Scientist: The target is a DUF3450 domain-containing protein from Synechococcus, possibly just one domain of it, and the binder is a 91-residue minibinder.

Target: MTAYPSAAPANDWLRPAVVLGALALLLAAFHGVRQEIKDVRQEIQGVRQEIQGVRLEFKADLQAVETRLRADNRALEDKLDRVLETLR

Starting design: IGEGLELAAKVAKRLKLVAKHIKLFAYLFASNSKLNKELNYFLAKGKAAGGKKPFSDKDLKKIADIAKQIKINIALLKELVVIKEEAEAVL

Predicted complex (target, then binder):
Amino acid sequence: MTAYPSAAPANDWLRPAVVLGALALLLAAFHGVRQEIKDVRQEIQGVRQEIQGVRLEFKADLQAVETRLRADNRALEDKLDRVLETLR
Amino acid sequence: IGEGLELAAKVAKRLKLVAKHIKLFAYLFASNSKLNKELNYFLAKGKAAGGKKPFSDKDLKKIADIAKQIKINIALLKELVVIKEEAEAVL
């Protein structure tokens, strides 16, 4: 007396297996697309940070150059005055 | 994609501003260096003359041109500071 009927045919599992396989493939493809988007976002953030670094360095360089040129202008004015004093 | 193109355009604009400012800075440094050398020459000439007629009319004209150029360079530096503030507002 076999309590087991003939095994559930493979066809009963074929449709759910195909559906689950298709869902797994779709989820894997979606996950791969999400990962590529994250990678691009990280590259963009890195470029933004580099641009901000260049901006800060540029601002500091402009300030240093401005300070140097103001000192040079004062030195030139003082030297001109000395030249003009030799006329007296 | 569009975001990348917009970022590239911003970088290109900032590079053009940097190049313009470097060119103006280079001019001011070169001009001030030349003026300093010329003033050193006239200062030495004036001291050597011992208060007697040290400068010809040509020399006096050159000294006047130097004084004018110093005033121009001071004005250019003021304009560069204004451009810096405008560039910082863009950045």

How does the binder sit?

Colleague: Its two helices lie along a target helix, covering a hydrophobic stripe from target F58 to L87, bordered by charged residues. All structures and effects on binding here come from computational prediction, not from laboratory measurement. Each variant edits the working design, the best binder so far, and replaces it only if predicted to be better.

Scientist: What does L39A do, in the first helix?

Colleague: It is predicted to be damaging. Leucine nestles among target L76, K79 and L80, whereas alanine gives no reliable pose, probably because it leaves that hydrophobic patch unfilled.

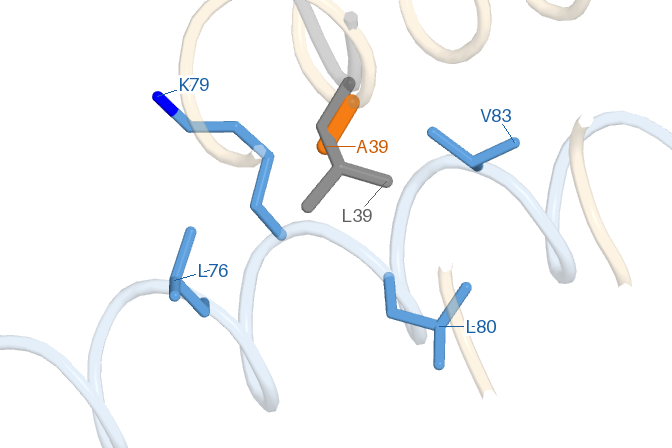
L39A beside target L76, K79, L80 and V83, with the old side chain gray, the new orange and target residues blue. Here and below, any dashes link polar atoms that lie close in one sampled model; only those that persist from model to model count as bonds in the text.

Scientist: And I74V, in the second helix?

Colleague: That is predicted to be neutral. The shorter valine keeps isoleucine's contact with target N73 and gives up E77 at no apparent cost.

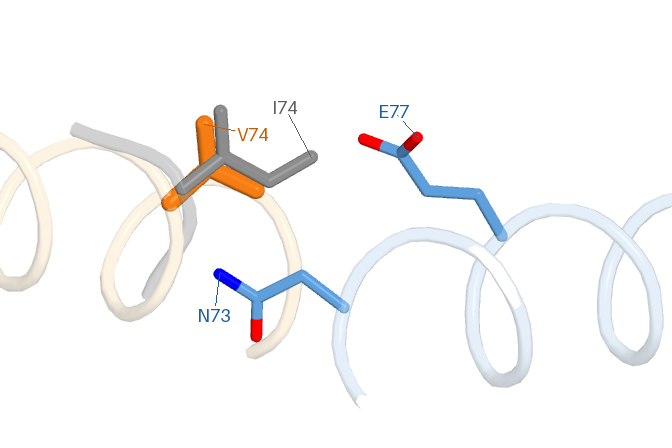
I74V beside target N73 and E77.

Scientist: What about I74S?

Colleague: It is also predicted to be tolerated. Serine only grazes target N73, suggesting that hydrophobic bulk contributes little on this polar surface.

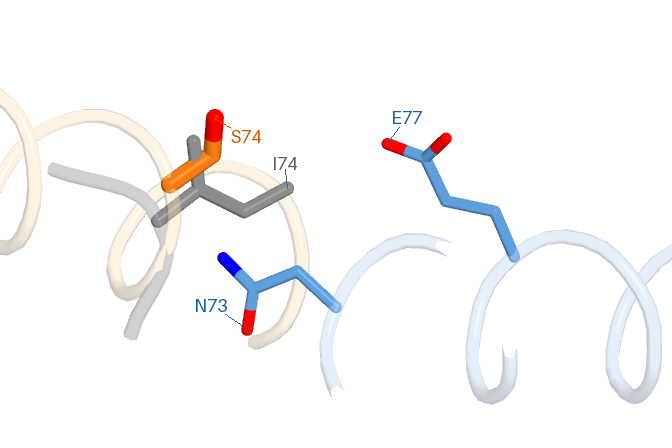
I74S beside target N73 and E77.

Scientist: How does N36L fare?

Colleague: Computed binding goes down. This first-helix asparagine hydrogen-bonds to target K79. Leucine's side chain cannot, which may explain why the variant has no dependable placement.

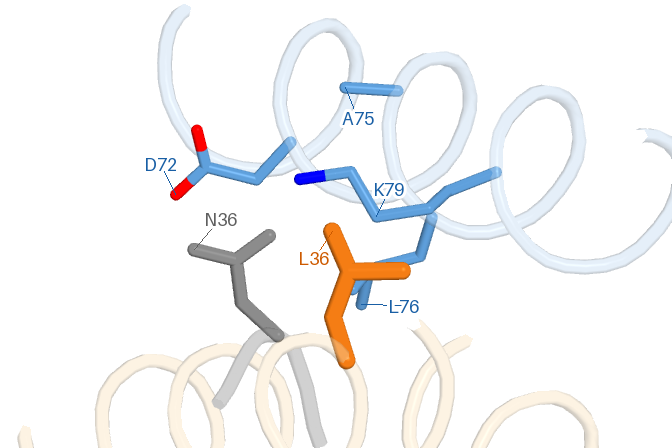
N36L near target D72, L76 and K79.

Scientist: And L39R?

Colleague: It is computed to be unfavorable, and the pose is uncertain. Arginine would bring a charge against target L76 and L80, next to the already positive K79, a likely mismatch.

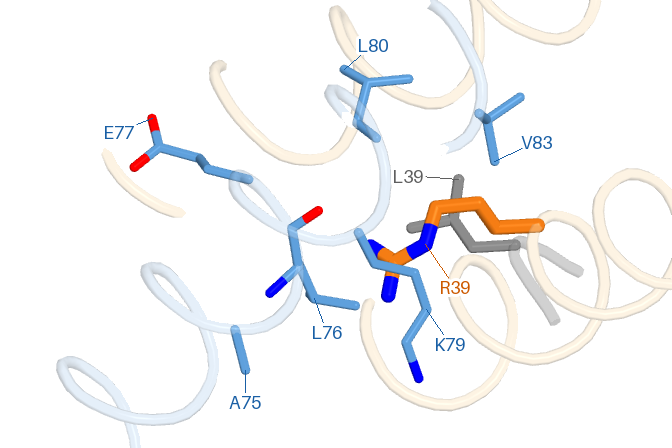
L39R among target L76, K79 and L80.

Scientist: What happens with R14Y, earlier in that helix?

Colleague: It is predicted to be beneficial and joins the working design. Arginine has no stable partner, while tyrosine lies against target R55 and F58, where an uncharged ring plausibly suits both. The pose also shifts: binder E88 gains a salt bridge to target R55, and binder F29 leaves target V65 and L69.

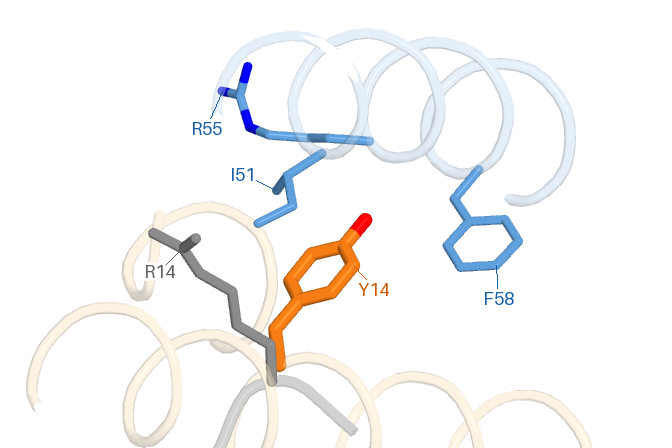
R14Y beside target I51, R55 and F58.

Scientist: And F25S, midway along that helix?

Colleague: Computed binding goes up, so the edit is kept. Phenylalanine rests on target V65 and L69, which serine hardly reaches, but binder F29 regains both. Removing one ring may let its neighbor settle. Binder E3 also gains a salt bridge to target R41.

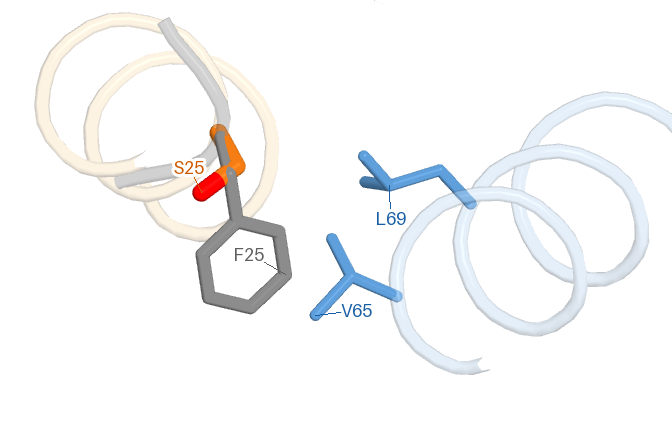
F25S beside target V65 and L69.

Scientist: What about N36L with F42M?

Colleague: The pair is predicted to be severely damaging. No credible pose remains, whereas the original residues hydrogen-bond to target K79 and touch target V83, respectively. N36L is suspect from its earlier result, but F42M's share is unknown.

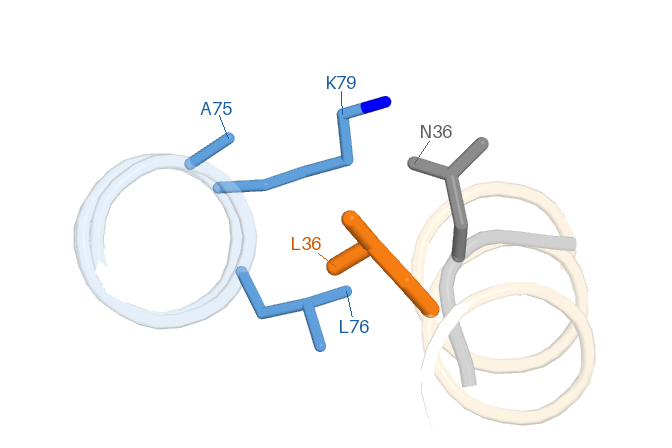
N36L near target A75, L76 and K79.

Scientist: And L39Y with I70W?

Colleague: Computed binding falls sharply. Tyrosine retains target L76, K79 and L80. On the second helix, tryptophan keeps target L76, trades L80 for E77 and hydrogen-bonds to the N73 backbone. These contacts don't explain so large a drop, though two big rings might crowd the interface.

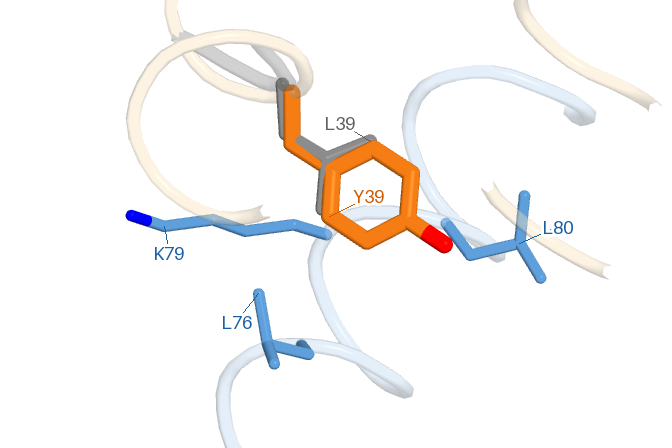
L39Y among target L76, K79 and L80.

Scientist: What does L77Y do?

Colleague: It is predicted to be neutral. Like leucine, tyrosine reaches from the second helix to target E66, L69 and R70. It adds hydrogen bonds to R70 and the E66 backbone, which may only repay bonds lost to water.

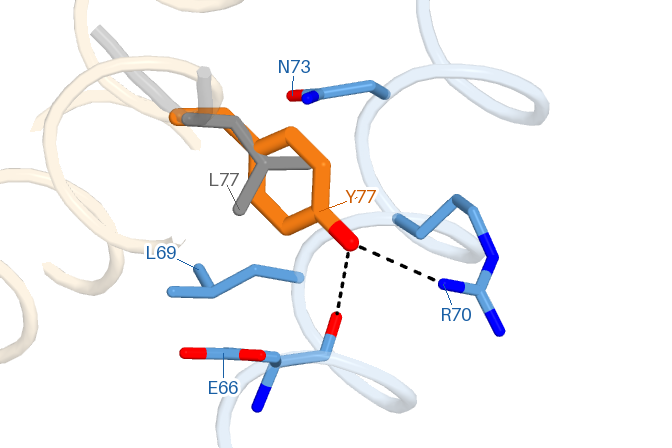
L77Y beside target E66, L69 and R70.

Scientist: How about Y14Q?

Colleague: That is predicted to be deleterious. Glutamine merely brushes target L20 and F58, and binder L7 and V11 lose target I51. The ring's broad surface against target R55 and F58 seems to steady this region.

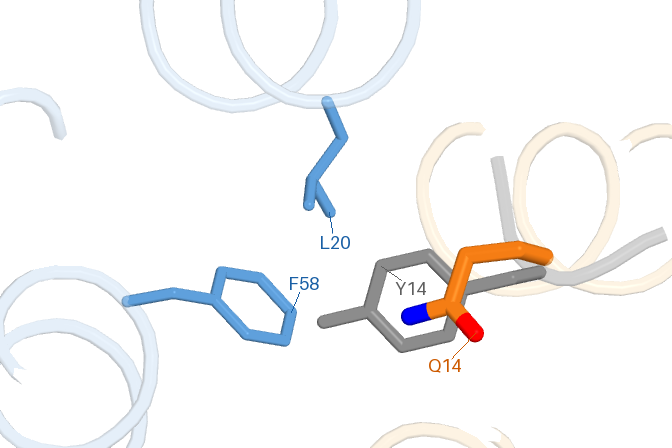
Y14Q near target L20 and F58.

Scientist: And Y14R with L43I?

Colleague: Together they are computed to be unfavorable. Arginine puts a positive charge near target R55, while isoleucine, late in the first helix, keeps target R82 and V83 and adds K79. Repulsion and the lost ring are plausible causes, though L43I is not tried alone.

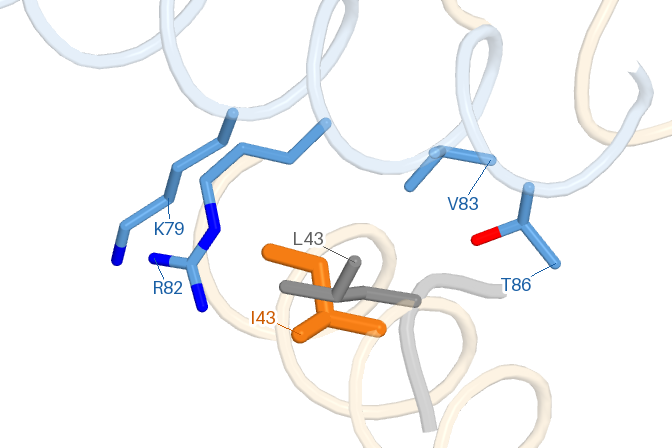
L43I beside target K79, R82 and V83.

Scientist: What about F42I?

Colleague: It is predicted to be tolerated. Isoleucine meets target V83 as phenylalanine does, so a ring appears unnecessary there.

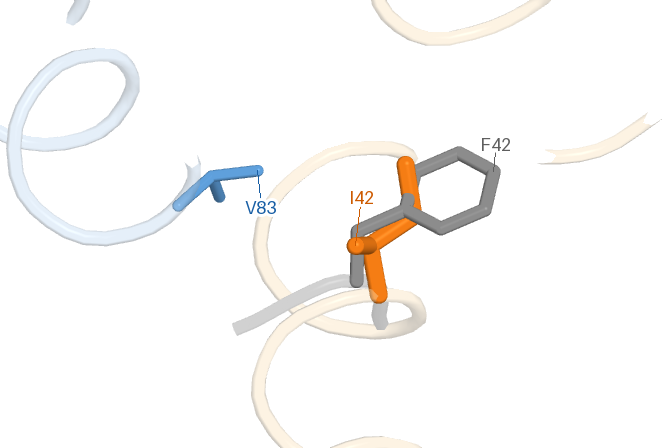
F42I beside target V83.

Scientist: And I63V, in the second helix?

Colleague: Computed binding is about unchanged. Isoleucine skims target L80, V83 and L84. Valine sits against V83, but binder F55 loses that same contact, perhaps an even exchange.

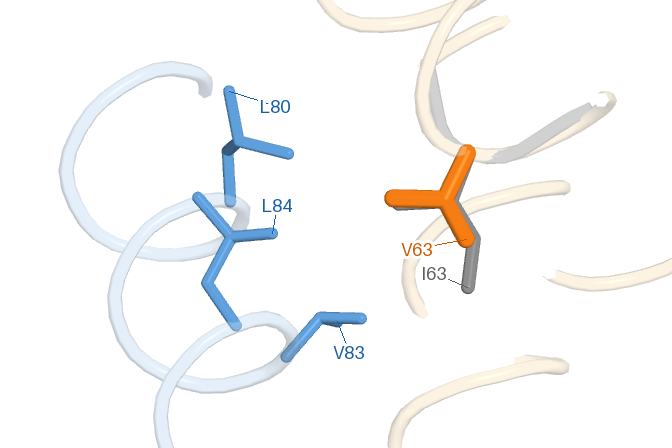
I63V near target L80, V83 and L84.

Scientist: What do E3Y and L91W do, at opposite ends of the chain?

Colleague: The pair is predicted to be neutral. Tyrosine exchanges a salt bridge with target R41 for contact with I44, and tryptophan adds target I51 while keeping R55. Their effects could be small or could cancel.

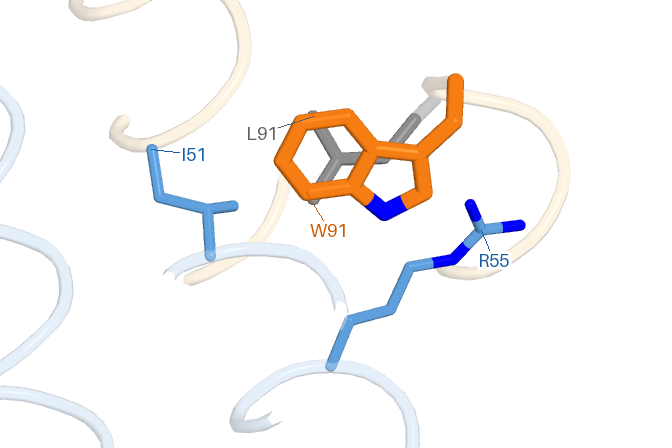
L91W beside target I51 and R55.

Scientist: And I1S with I74K?

Colleague: This variant is predicted to be advantageous, and both edits enter the working design. Lysine keeps target N73 and forms a salt bridge with E77, an acid that isoleucine only leans on. Serine lightly touches target H31, where the old residue has no lasting contact. Charge pairing is an appealing explanation, but neither edit is isolated.

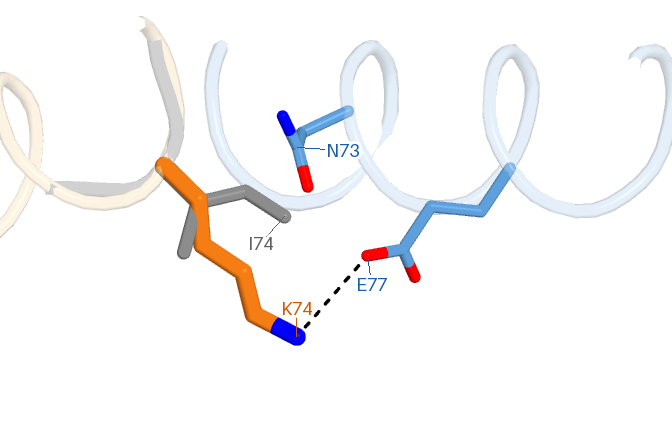
I74K beside target N73 and E77.

Scientist: How does L43K fare?

Colleague: It is predicted to be strongly deleterious. Leucine lies against target R82 and V83, whereas lysine scarcely reaches V83, and the pose moves. A positive charge probably fits poorly between an arginine and a nonpolar valine.

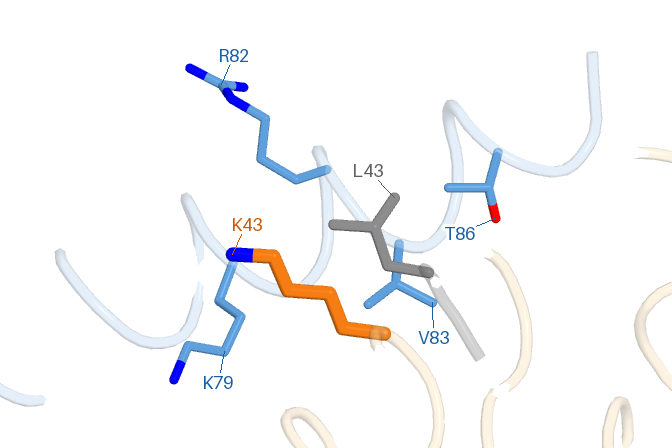
L43K near target K79, R82 and V83.

Scientist: What about L5I?

Colleague: Computed binding holds about level. Leucine's contact with target H31 disappears with isoleucine, so this touch at the start of the first helix looks dispensable.

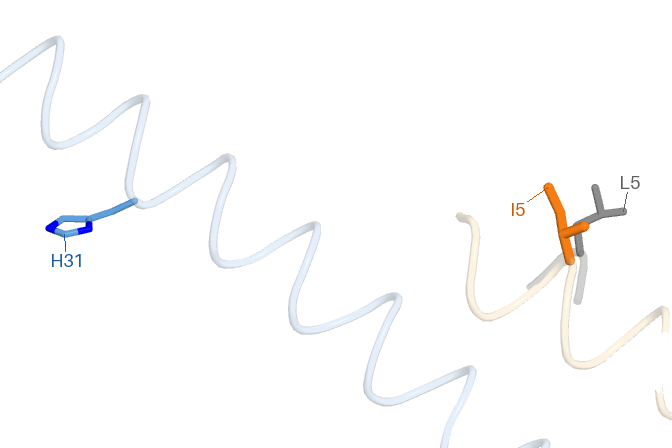
L5I near target H31.

Scientist: And S33L?

Colleague: It is predicted to be tolerated. Neither side chain engages the target consistently from this first-helix position, so the added hydrophobic surface presumably has nothing to cover.

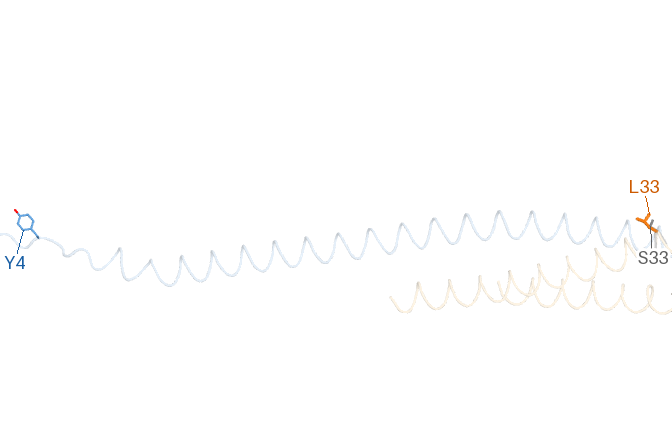
S33L with target Y4.

Scientist: Which design comes out best overall?

Colleague: The one carrying I1S, R14Y, F25S and I74K. It is predicted to bind far better than the start, with a confidently modelled interface.

Final design: SGEGLELAAKVAKYLKLVAKHIKLSAYLFASNSKLNKELNYFLAKGKAAGGKKPFSDKDLKKIADIAKQIKINKALLKELVVIKEEAEAVL

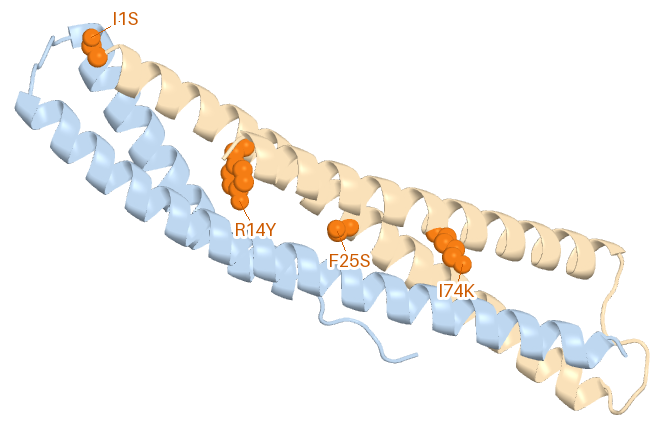
The final complex, with the target pale blue, the binder pale orange and side chains that differ from the start as orange spheres.

Scientist: So what does this target want from a binder?

Colleague: The predictions favor nonpolar side chains along its hydrophobic stripe and polar partners at the borders. Binder L39 covers target L76 and L80, binder L43 meets target R82 and V83, and binder N36 offers a hydrogen bond to target K79. They also favor tyrosine at binder position 14, against target R55 and F58, and a small serine at 25, apparently making room for binder F29. Lysine at 74 complements target E77, though its predicted benefit is seen only alongside I1S.

Binder positions 5, 33, 42, 63 and 77 accept the single edits tried, without a clear gain. The predictions argue against shrinking 39, placing positive charge at 14, 39 or 43, replacing the hydrogen-bonding group at 36 with leucine, or putting large rings at 39 and 70 together.